The target is a hemerythrin-like domain-containing protein from Desulfuromonadia.

Target sequence: MSIFEWDDSFALNIPDIDEQHQRLISMISDLEAAVREGTGGLIISYVLQELIRYIAIHFEDEERLMLTHGFPGLGGHRQEHDFFVSRVKHIKENFRDGDIMSKETLDFLKEWISCHIKGTDQIYAAFIKAENR

Starting nanobody, numbered sequentially along the chain: QVQLQESGGGLVQPGGSLRLSCAASGRISRTSLSSWFRQAPGKEREFVAVAFRNTGLRFYADSVQGRFTVSRDDAKNTVYLQMNSLKPEDTAVYYCAIVALDESGTLYRYWGQGTQVTVSA

Predicted structure:
């Protein structure tokens, strides 16, 4: 199984945002380890709770950055954020102590984070970089 | 292949302190999380504490929050549990567990053999 880790293909080259993305990737990696631990849903539930808290902060920071720079795609980008927040909350709400998290759920989180950072986020990053020429 | 050895258990008076150690030996490439569990006589094994490698997060059971501290020394492949303000209710066999990558990059869970902690006068 490949490890879900930061590499340079995730970089937007916006230092504060790249650091936050590294932390998000670290949370998903820790979630995978918690799933493997397998002896208590409390650990998995804790990581999900921390993930929900952190993505709210991170998405707010990204949206503020996009607003400050006048990025015209902010509305659509915000919709992607709202979708992910809703999905993670749904996963947490339906996760009971003693449950095991499915591979499909873990793969969804990994794939969404990858596609969002490497795709959608690059659009606003390119817009900001064009301002600096 | 990977072996975990707990140490530092023993008999202590209420209000006292103990520091448990859990040393990992064998071929592991990276520990992703380290945790402590305990089992009192006649009770189910219960979660005590966990330390995450990647985020640095620490999480504790409500019953030990504020009294116990988990820490790691990655250079020594060792996990510690500092137990302060011990109560008779903390009497149990304490087990460490790790989730770590093996040589092939697969995550595996490993358990220690346990160490007895007894809190009584």
């Amino acid at each position: 199984m490949s490890i879900f880790e930061w590499d340079d293909s995730f970089a937007l080259n916006i230092p504060d945002i790249d650091e936050q993305h590294q932390r998000l990737i670290s949370m998903i990696s820790d979630l995978e380890a918690a799933v493997r631990e397998g002896t208590g849903g409390l650990i998995i539930s804790y990581v999900l709770q921390e993930l929900i808290r952190y993505i709210a902060i991170h998405f707010e920071d990204e949206e503020r950055l996009m607003l400050t720079h006048g990025f015209p795609g902010l509305g659509g980008h915000r919709q992607e954020h709202d979708f992910f927040v809703s999905r993670v909350k749904h996963i947490k709400e339906n996760f009971r102590d003693g449950d095991i998290m499915s591979k499909e759920t873990l793969d969804f989180l990994k794939e969404w984070i990858s596609c969002h950072i490497k795709g959608t986020d690059q659009i606003y990053a390119a817009f900001i970089k064009a301002e600096n020429r | 292949q990977v072996q975990l050895q707990e140490s530092g258990g023993g008999l202590v008076q209420p209000g006292g302190s103990l520091r448990l150690s859990c040393a990992a030996s064998g071929r592991i490439s990276r520990t992703s999380l380290s945790s402590w569990f305990r089992q009192a006589p006649g009770k189910e094994r219960e979660f005590v504490a966990v330390a995450f490698r990647n985020t640095g997060l620490r999480f504790y059971a409500d019953s030990v929050q504020g009294r116990f501290t988990v820490s790691r020394d990655d250079a020594k492949n060792t996990v510690y549990l500092q137990m302060n303000s011990l109560k008779p209710e903390d009497t149990a066999v304490y087990y460490c567990a790790i989730v770590a990558l093996d040589e092939s990059g697969t995550l595996y869970r490993y358990w220690g053999q346990g160490t007895q902690v007894t809190v009584s006068a």

All structures here, and every gain, loss or lack of change in binding, are computed rather than measured.

## Variant 1: T106D

Thr106, in the binder's CDR3, only grazes the target's Met1. Replacing it with aspartate leaves predicted binding about the same. Asp106 forms a hydrogen bond to the Met1 backbone, but such a bond at a chain end may be worth little more than one to water. The starting design remains the parent.

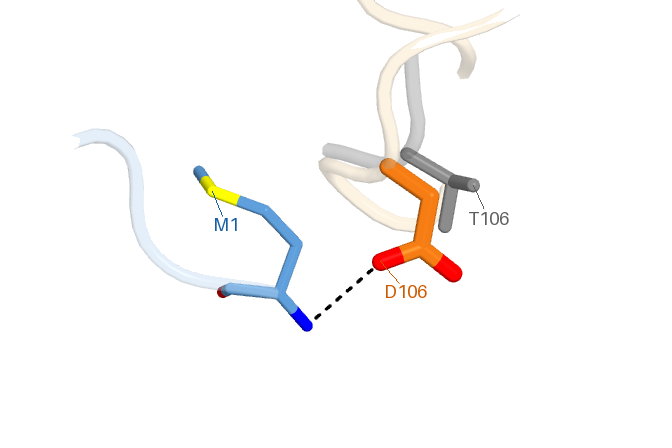
T106D beside target Met1, with the old side chain gray, the new one orange and target residues blue. The close-ups each come from a single predicted structure, whose polar contacts are dashed; the discussion ignores those that don't recur across predictions.

## Variant 2: R30K/L107F/Y108N/R109S

In CDR1, Arg30 forms a salt bridge with target Glu5. In CDR3, Leu107 lies against target Glu32 and Arg36, Tyr108 brushes Arg36, and Arg109 contacts Glu37 and hydrogen-bonds to its backbone.

This variant is a better predicted binder and becomes the parent. Lys30 keeps the salt bridge, Phe107 rests on Arg36, and Asn108 and Ser109 contribute little contact. Binder Val50 now meets target Ile43, though some backbone hydrogen bonds disappear. An aromatic ring may suit arginine's flat guanidinium group, but no replacement can be credited individually.

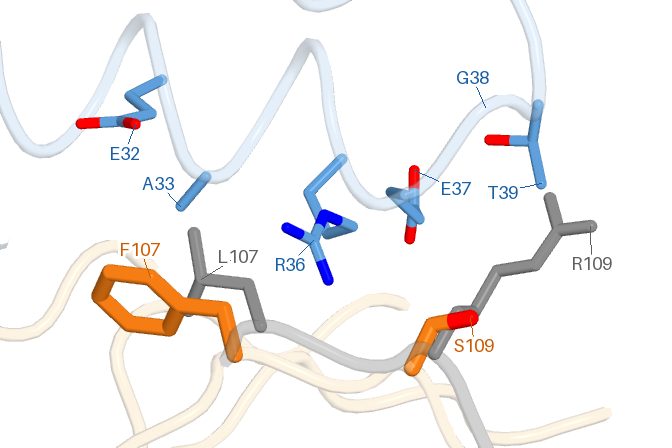
L107F and R109S near target Glu32, Arg36 and Glu37.

## Variant 3: L33I

Leu33 in CDR1 covers Ala33 and Ala34 on a target helix. The change to isoleucine is predicted to weaken binding. Ile33 touches the same alanines, while binder Phe107 gains contact with Ala33 and framework Phe37 loses target Thr39. Branching nearer the backbone may subtly shift the fit. Leucine stays.

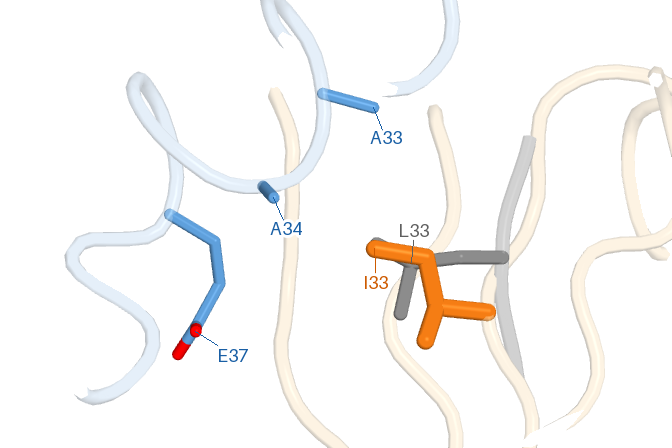
L33I with target Ala33, Ala34 and Glu37.

## Variant 4: S32I/S109Q

Both binder serines make only glancing contacts: Ser32 with target Asp30 and Ala33, and Ser109 with Arg36 and Glu37.

The result is a poorer predicted binder, so the parent stands. Ile32 reaches Ala33 and Gln109 hydrogen-bonds to Glu37, but binder Leu33 loses Ala34 and Asn54 loses its hydrogen bond to Asp30. The new contacts may come at the expense of more useful ones.

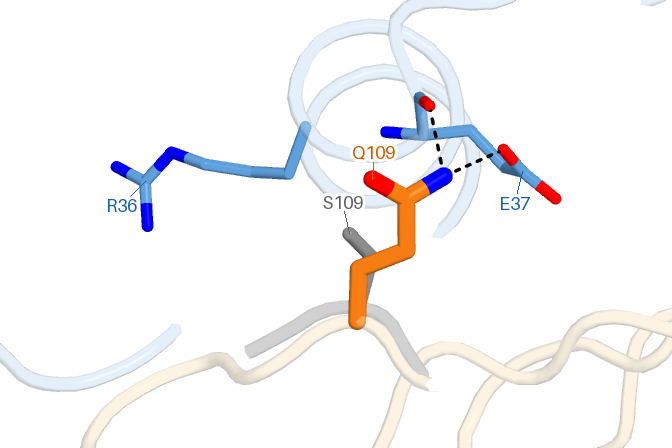
S109Q beside target Arg36 and Glu37.

## Variant 5: V50F/F52G/T55V/T106N

In CDR2, Val50 touches target Ile43, and Phe52 sits against Asp30, Ala34, Ile43 and Val47. Thr55 lies on target Ser26, Met27 and Asp30, hydrogen-bonding to Asp30 and, through backbone, to Arg23. Binder Thr106 has no stable contact.

Together the replacements are predicted to weaken binding greatly and are dropped. No reliable bound arrangement emerges. Losing the Phe52 ring or the Thr55 hydroxyl could be responsible, as could crowding at position 50.

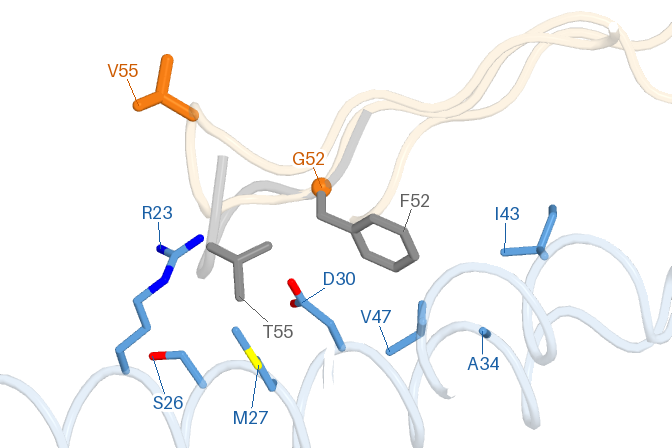
T55V and F52G laid onto the parent's pose, near target Asp30, Ile43 and Val47.

## Variant 6: T31V/T106D

Neither Thr31 in CDR1 nor Thr106 in CDR3 touches the target consistently. This pair is predicted to strengthen binding, and both replacements are carried forward.

Val31 makes no lasting contact and Asp106 just skims target Met1, so the contacts do not explain the gain. The earlier neutral result for T106D hints at a role for Val31, but it came from a different parent.

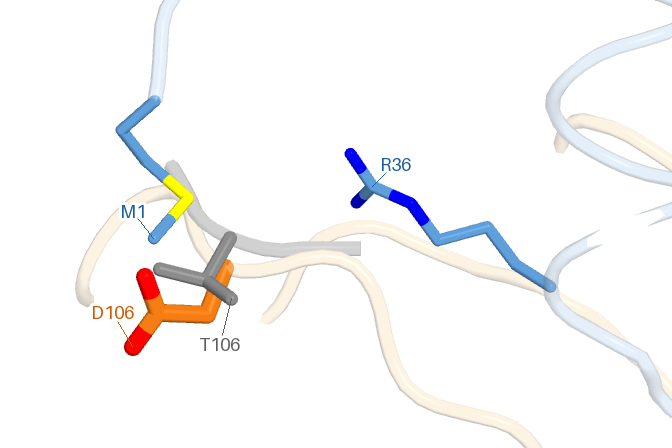
T106D with target Met1 and Arg36.

## Variant 7: F52N/L57Y/V99G/F107Y

In CDR2, Phe52 occupies its site by target Ile43 and Val47, and Leu57 touches Glu50. In CDR3, Val99 rests on target Ala33, Arg36 and Glu37, and Phe107 on Ile3 and Arg36.

This is a far poorer predicted binder, with no dependable placement on the target, and it is set aside. Asn52 and Gly99 both remove nonpolar bulk from the interface, a plausible but unisolated cause.

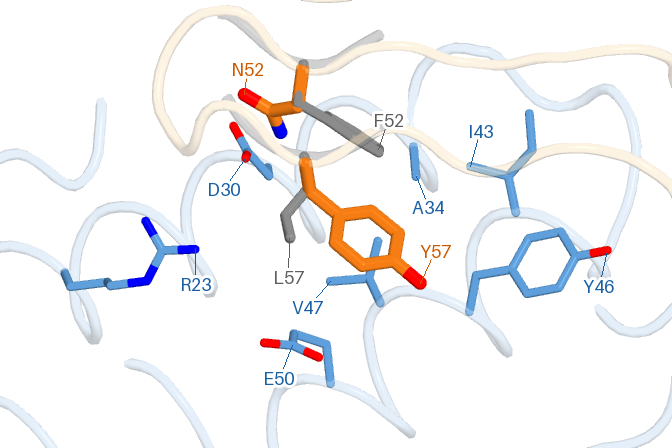
F52N and L57Y superimposed on the parent's pose, near target Ile43, Val47 and Glu50.

## Variant 8: L57I/F59I/D106S/S109A

CDR2 residues Leu57 and Phe59 contact target Glu50 and Tyr46, respectively. Binder Asp106 lightly touches Met1, and Ser109 does the same with Arg36 and Glu37.

The combination is predicted to weaken binding sharply, leaving the parent in place. Both new isoleucines reach Tyr46, Ser106 settles against Met1, and Ala109 remains marginal, while framework Phe47 loses Tyr46. Losing aromatic partners for this tyrosine may matter, although the contacts hardly account for so large a drop.

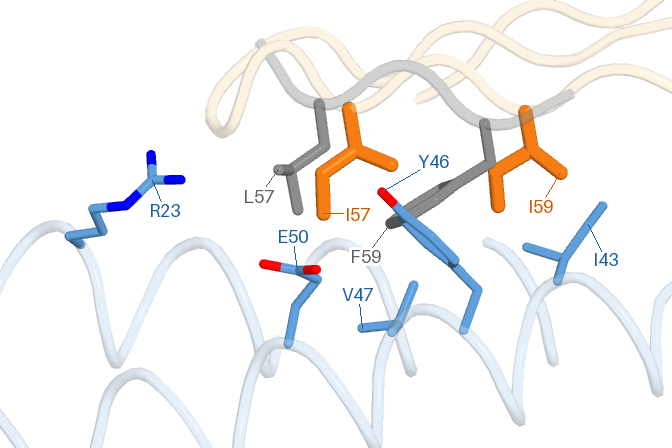
F59I and L57I with target Ile43, Tyr46 and Glu50.

## Variant 9: L33V/T55K/F107Q/S109E

Binder Leu33 covers the target's alanine pair, Thr55 hydrogen-bonds to Asp30, Phe107 contacts Ile3 and Arg36, and Ser109 sits at the fringe near Glu37.

A much poorer predicted binder results, and it is not kept. Its position on the target is uncertain. Possible causes include reduced nonpolar surface at 33 and 107, a long lysine in threonine's compact site, and repulsion between Glu109 and target Glu37.

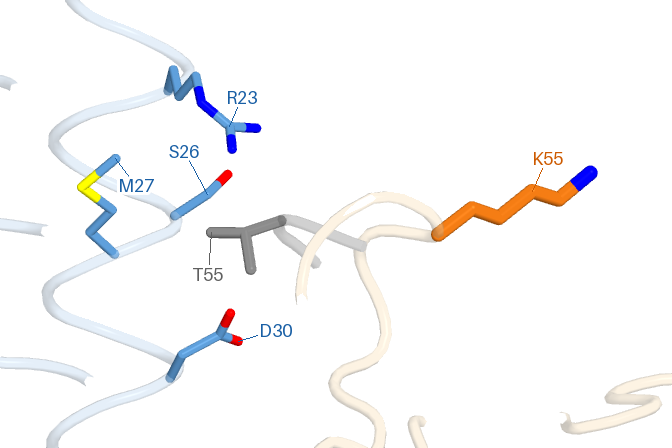
T55K laid onto the parent's pose, beside target Arg23, Ser26, Met27 and Asp30.

## Variant 10: F52R

Binder Phe52 contacts target Asp30 as well as the nonpolar Ala34, Ile43 and Val47. Arginine here is predicted to weaken binding severely, so phenylalanine stays.

No convincing complex is obtained, and this time the loss traces to one position. Despite the nearby aspartate, the site probably needs hydrophobic packing and penalizes a buried charge.

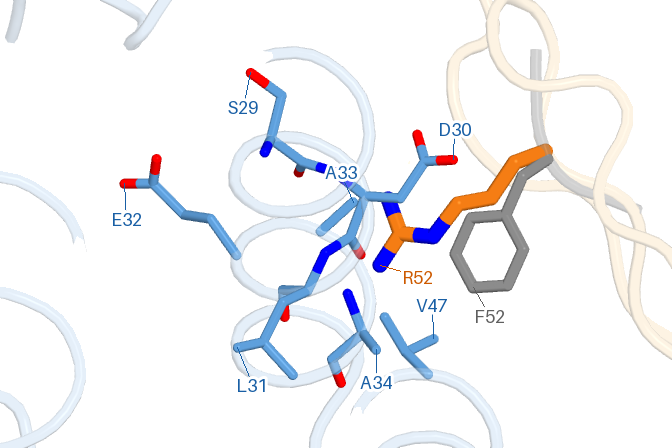
F52R superimposed on the parent's pose, among target Asp30, Ala34 and Val47.

## Variant 11: S32Y

Ser32 in CDR1 is at the edge of contact with target Asp30 and Ala33. With tyrosine, the design is a better predicted binder and becomes the parent.

Tyr32 lies against Ile3 and hydrogen-bonds to Glu5, both in the target's N-terminal loop. Binder Phe107 gains contact with Ala33 and a backbone hydrogen bond to Arg36, while CDR2 loses some contact with Asp30 and Ala34. Tyrosine likely works by offering a ring to the nonpolar residue and a hydroxyl to the acidic one.

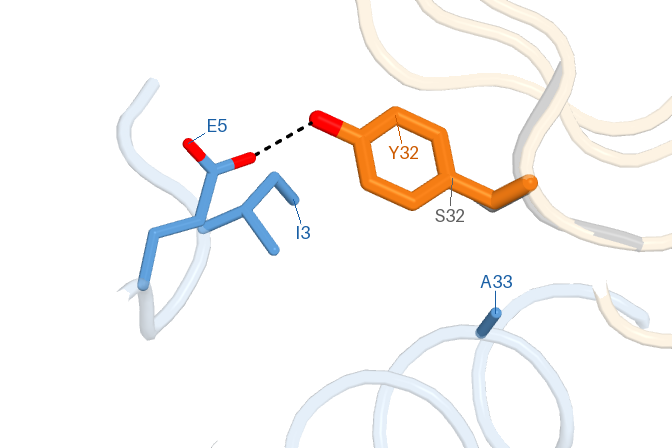
S32Y with target Ile3, Glu5 and Ala33.

## Variant 12: L57T/F59Y/N108F/S109D

Binder Leu57 and Phe59 still meet target Glu50 and Tyr46. Asn108 and Ser109 in CDR3 graze Arg36, with Ser109 also near Glu37.

These replacements make a far poorer predicted binder and are discarded. Without a trustworthy complex, the cause is open: the CDR2 surface becomes more polar, and Asp109 may repel target Glu37.

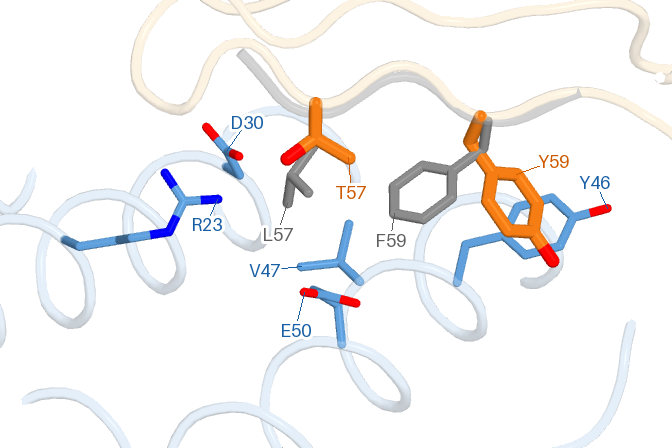
F59Y and L57T laid onto the parent's pose, near target Tyr46, Val47 and Glu50.

## Variant 13: T55W

Binder Thr55 nestles against target Ser26, Met27 and Asp30, with a hydrogen bond to Asp30 and a backbone one to Arg23. Tryptophan is predicted to weaken binding and is not retained.

Trp55 contacts Arg23 and hydrogen-bonds to Ser26, but gives up Met27 and Asp30. Binder Arg53 gains a salt bridge to Glu5, while Phe47 and Tyr60 lose target Tyr46 and Leu57 loses Glu50. The site seems to prefer a small side chain with a hydroxyl for Asp30.

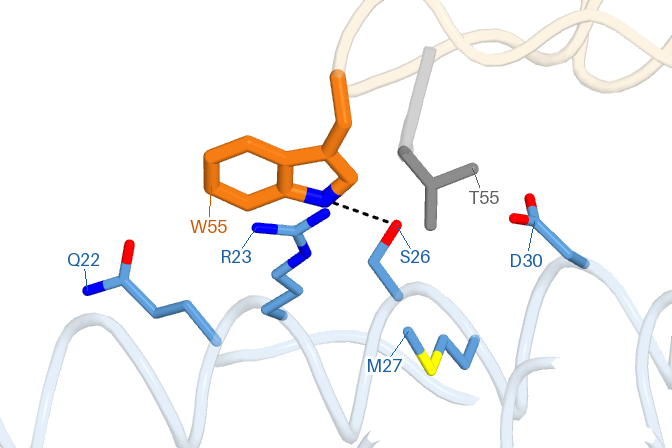
T55W beside target Arg23, Ser26, Met27 and Asp30.

## Variant 14: F52K

In this parent, Phe52 touches target Asp30, Ile43 and Val47. The lysine variant is a much poorer predicted binder, and the parent is unchanged. As with arginine, no reliable binding mode appears, suggesting that a flexible, charged chain cannot stand in for the nonpolar ring.

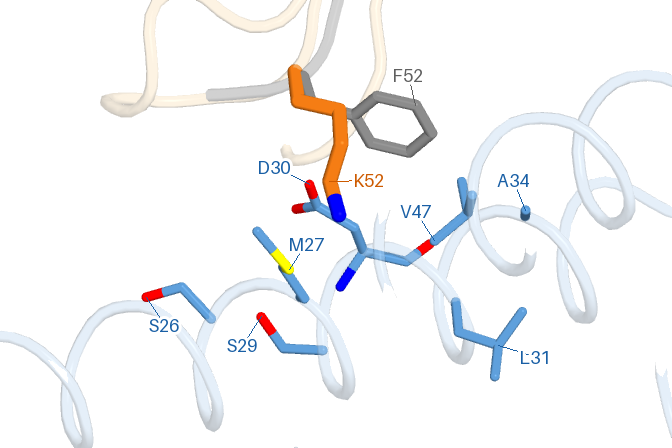
F52K superimposed on the parent's pose, near target Asp30, Ala34 and Val47.

## Variant 15: S35K/V50M/F52Y/T55H

Ser35 in CDR1 hydrogen-bonds to target Glu37. Binder Val50 and Phe52 share target Ile43, and Thr55 engages Asp30.

This set is predicted to weaken binding drastically and is rejected. The model cannot place the binder with confidence. Every replacement enlarges an interface residue, so crowding is plausible, and the Tyr52 hydroxyl may also be unwelcome in a nonpolar site.

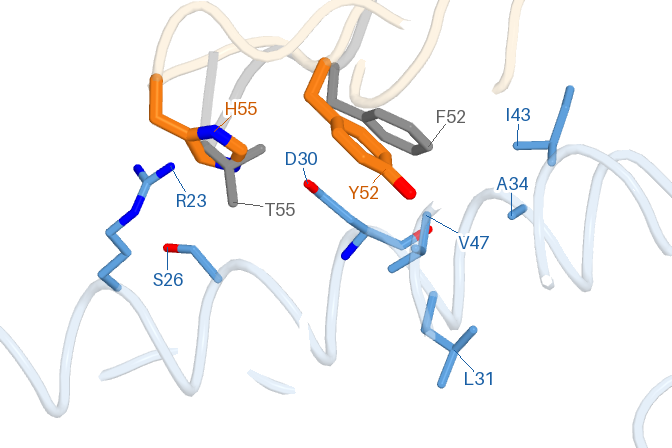
T55H and F52Y laid onto the parent's pose, with target Arg23, Asp30, Ile43 and Val47.

## What the target wants

The best design is variant 11, which carries R30K/T31V/S32Y/T106D/L107F/Y108N/R109S. It is a far better predicted binder than the start, with a confidently modelled interface.

Final sequence: QVQLQESGGGLVQPGGSLRLSCAASGRISKVYLSSWFRQAPGKEREFVAVAFRNTGLRFYADSVQGRFTVSRDDAKNTVYLQMNSLKPEDTAVYYCAIVALDESGDFNSYWGQGTQVTVSA

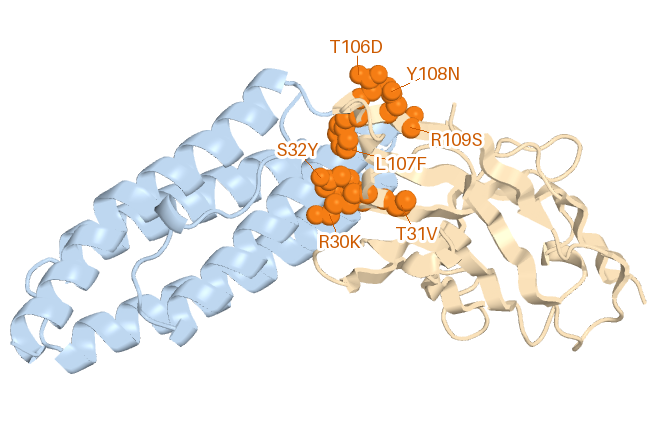
The final complex, with the target pale blue, the binder pale orange and side chains that differ from the start as orange spheres.

The predictions favor a hydrophobic core against the target's helices: binder Phe52 on Ile43 and Val47, Val50 on Ile43, Phe47 and Phe59 on Tyr46, and Leu33 on Ala33 and Ala34. Beside it, they favor the small, hydroxyl-bearing Thr55 against target Asp30. Toward the target's N-terminal loop, binder Tyr32 serves Ile3 and Glu5, and Lys30 supplies a positive charge for Glu5. Binder Val99 and Phe107 cover target Ala33 and Arg36, while Ser35 hydrogen-bonds to Glu37.

Single replacements give the firmest evidence, at binder positions 32, 33, 52 and 55. The predictions favor tyrosine at 32 and argue against isoleucine at 33, tryptophan at 55 and, above all, a positive charge at 52. Acidic residues at 109 and smaller side chains at 57, 59 and 99 also look unfavorable, though they appear only in combinations.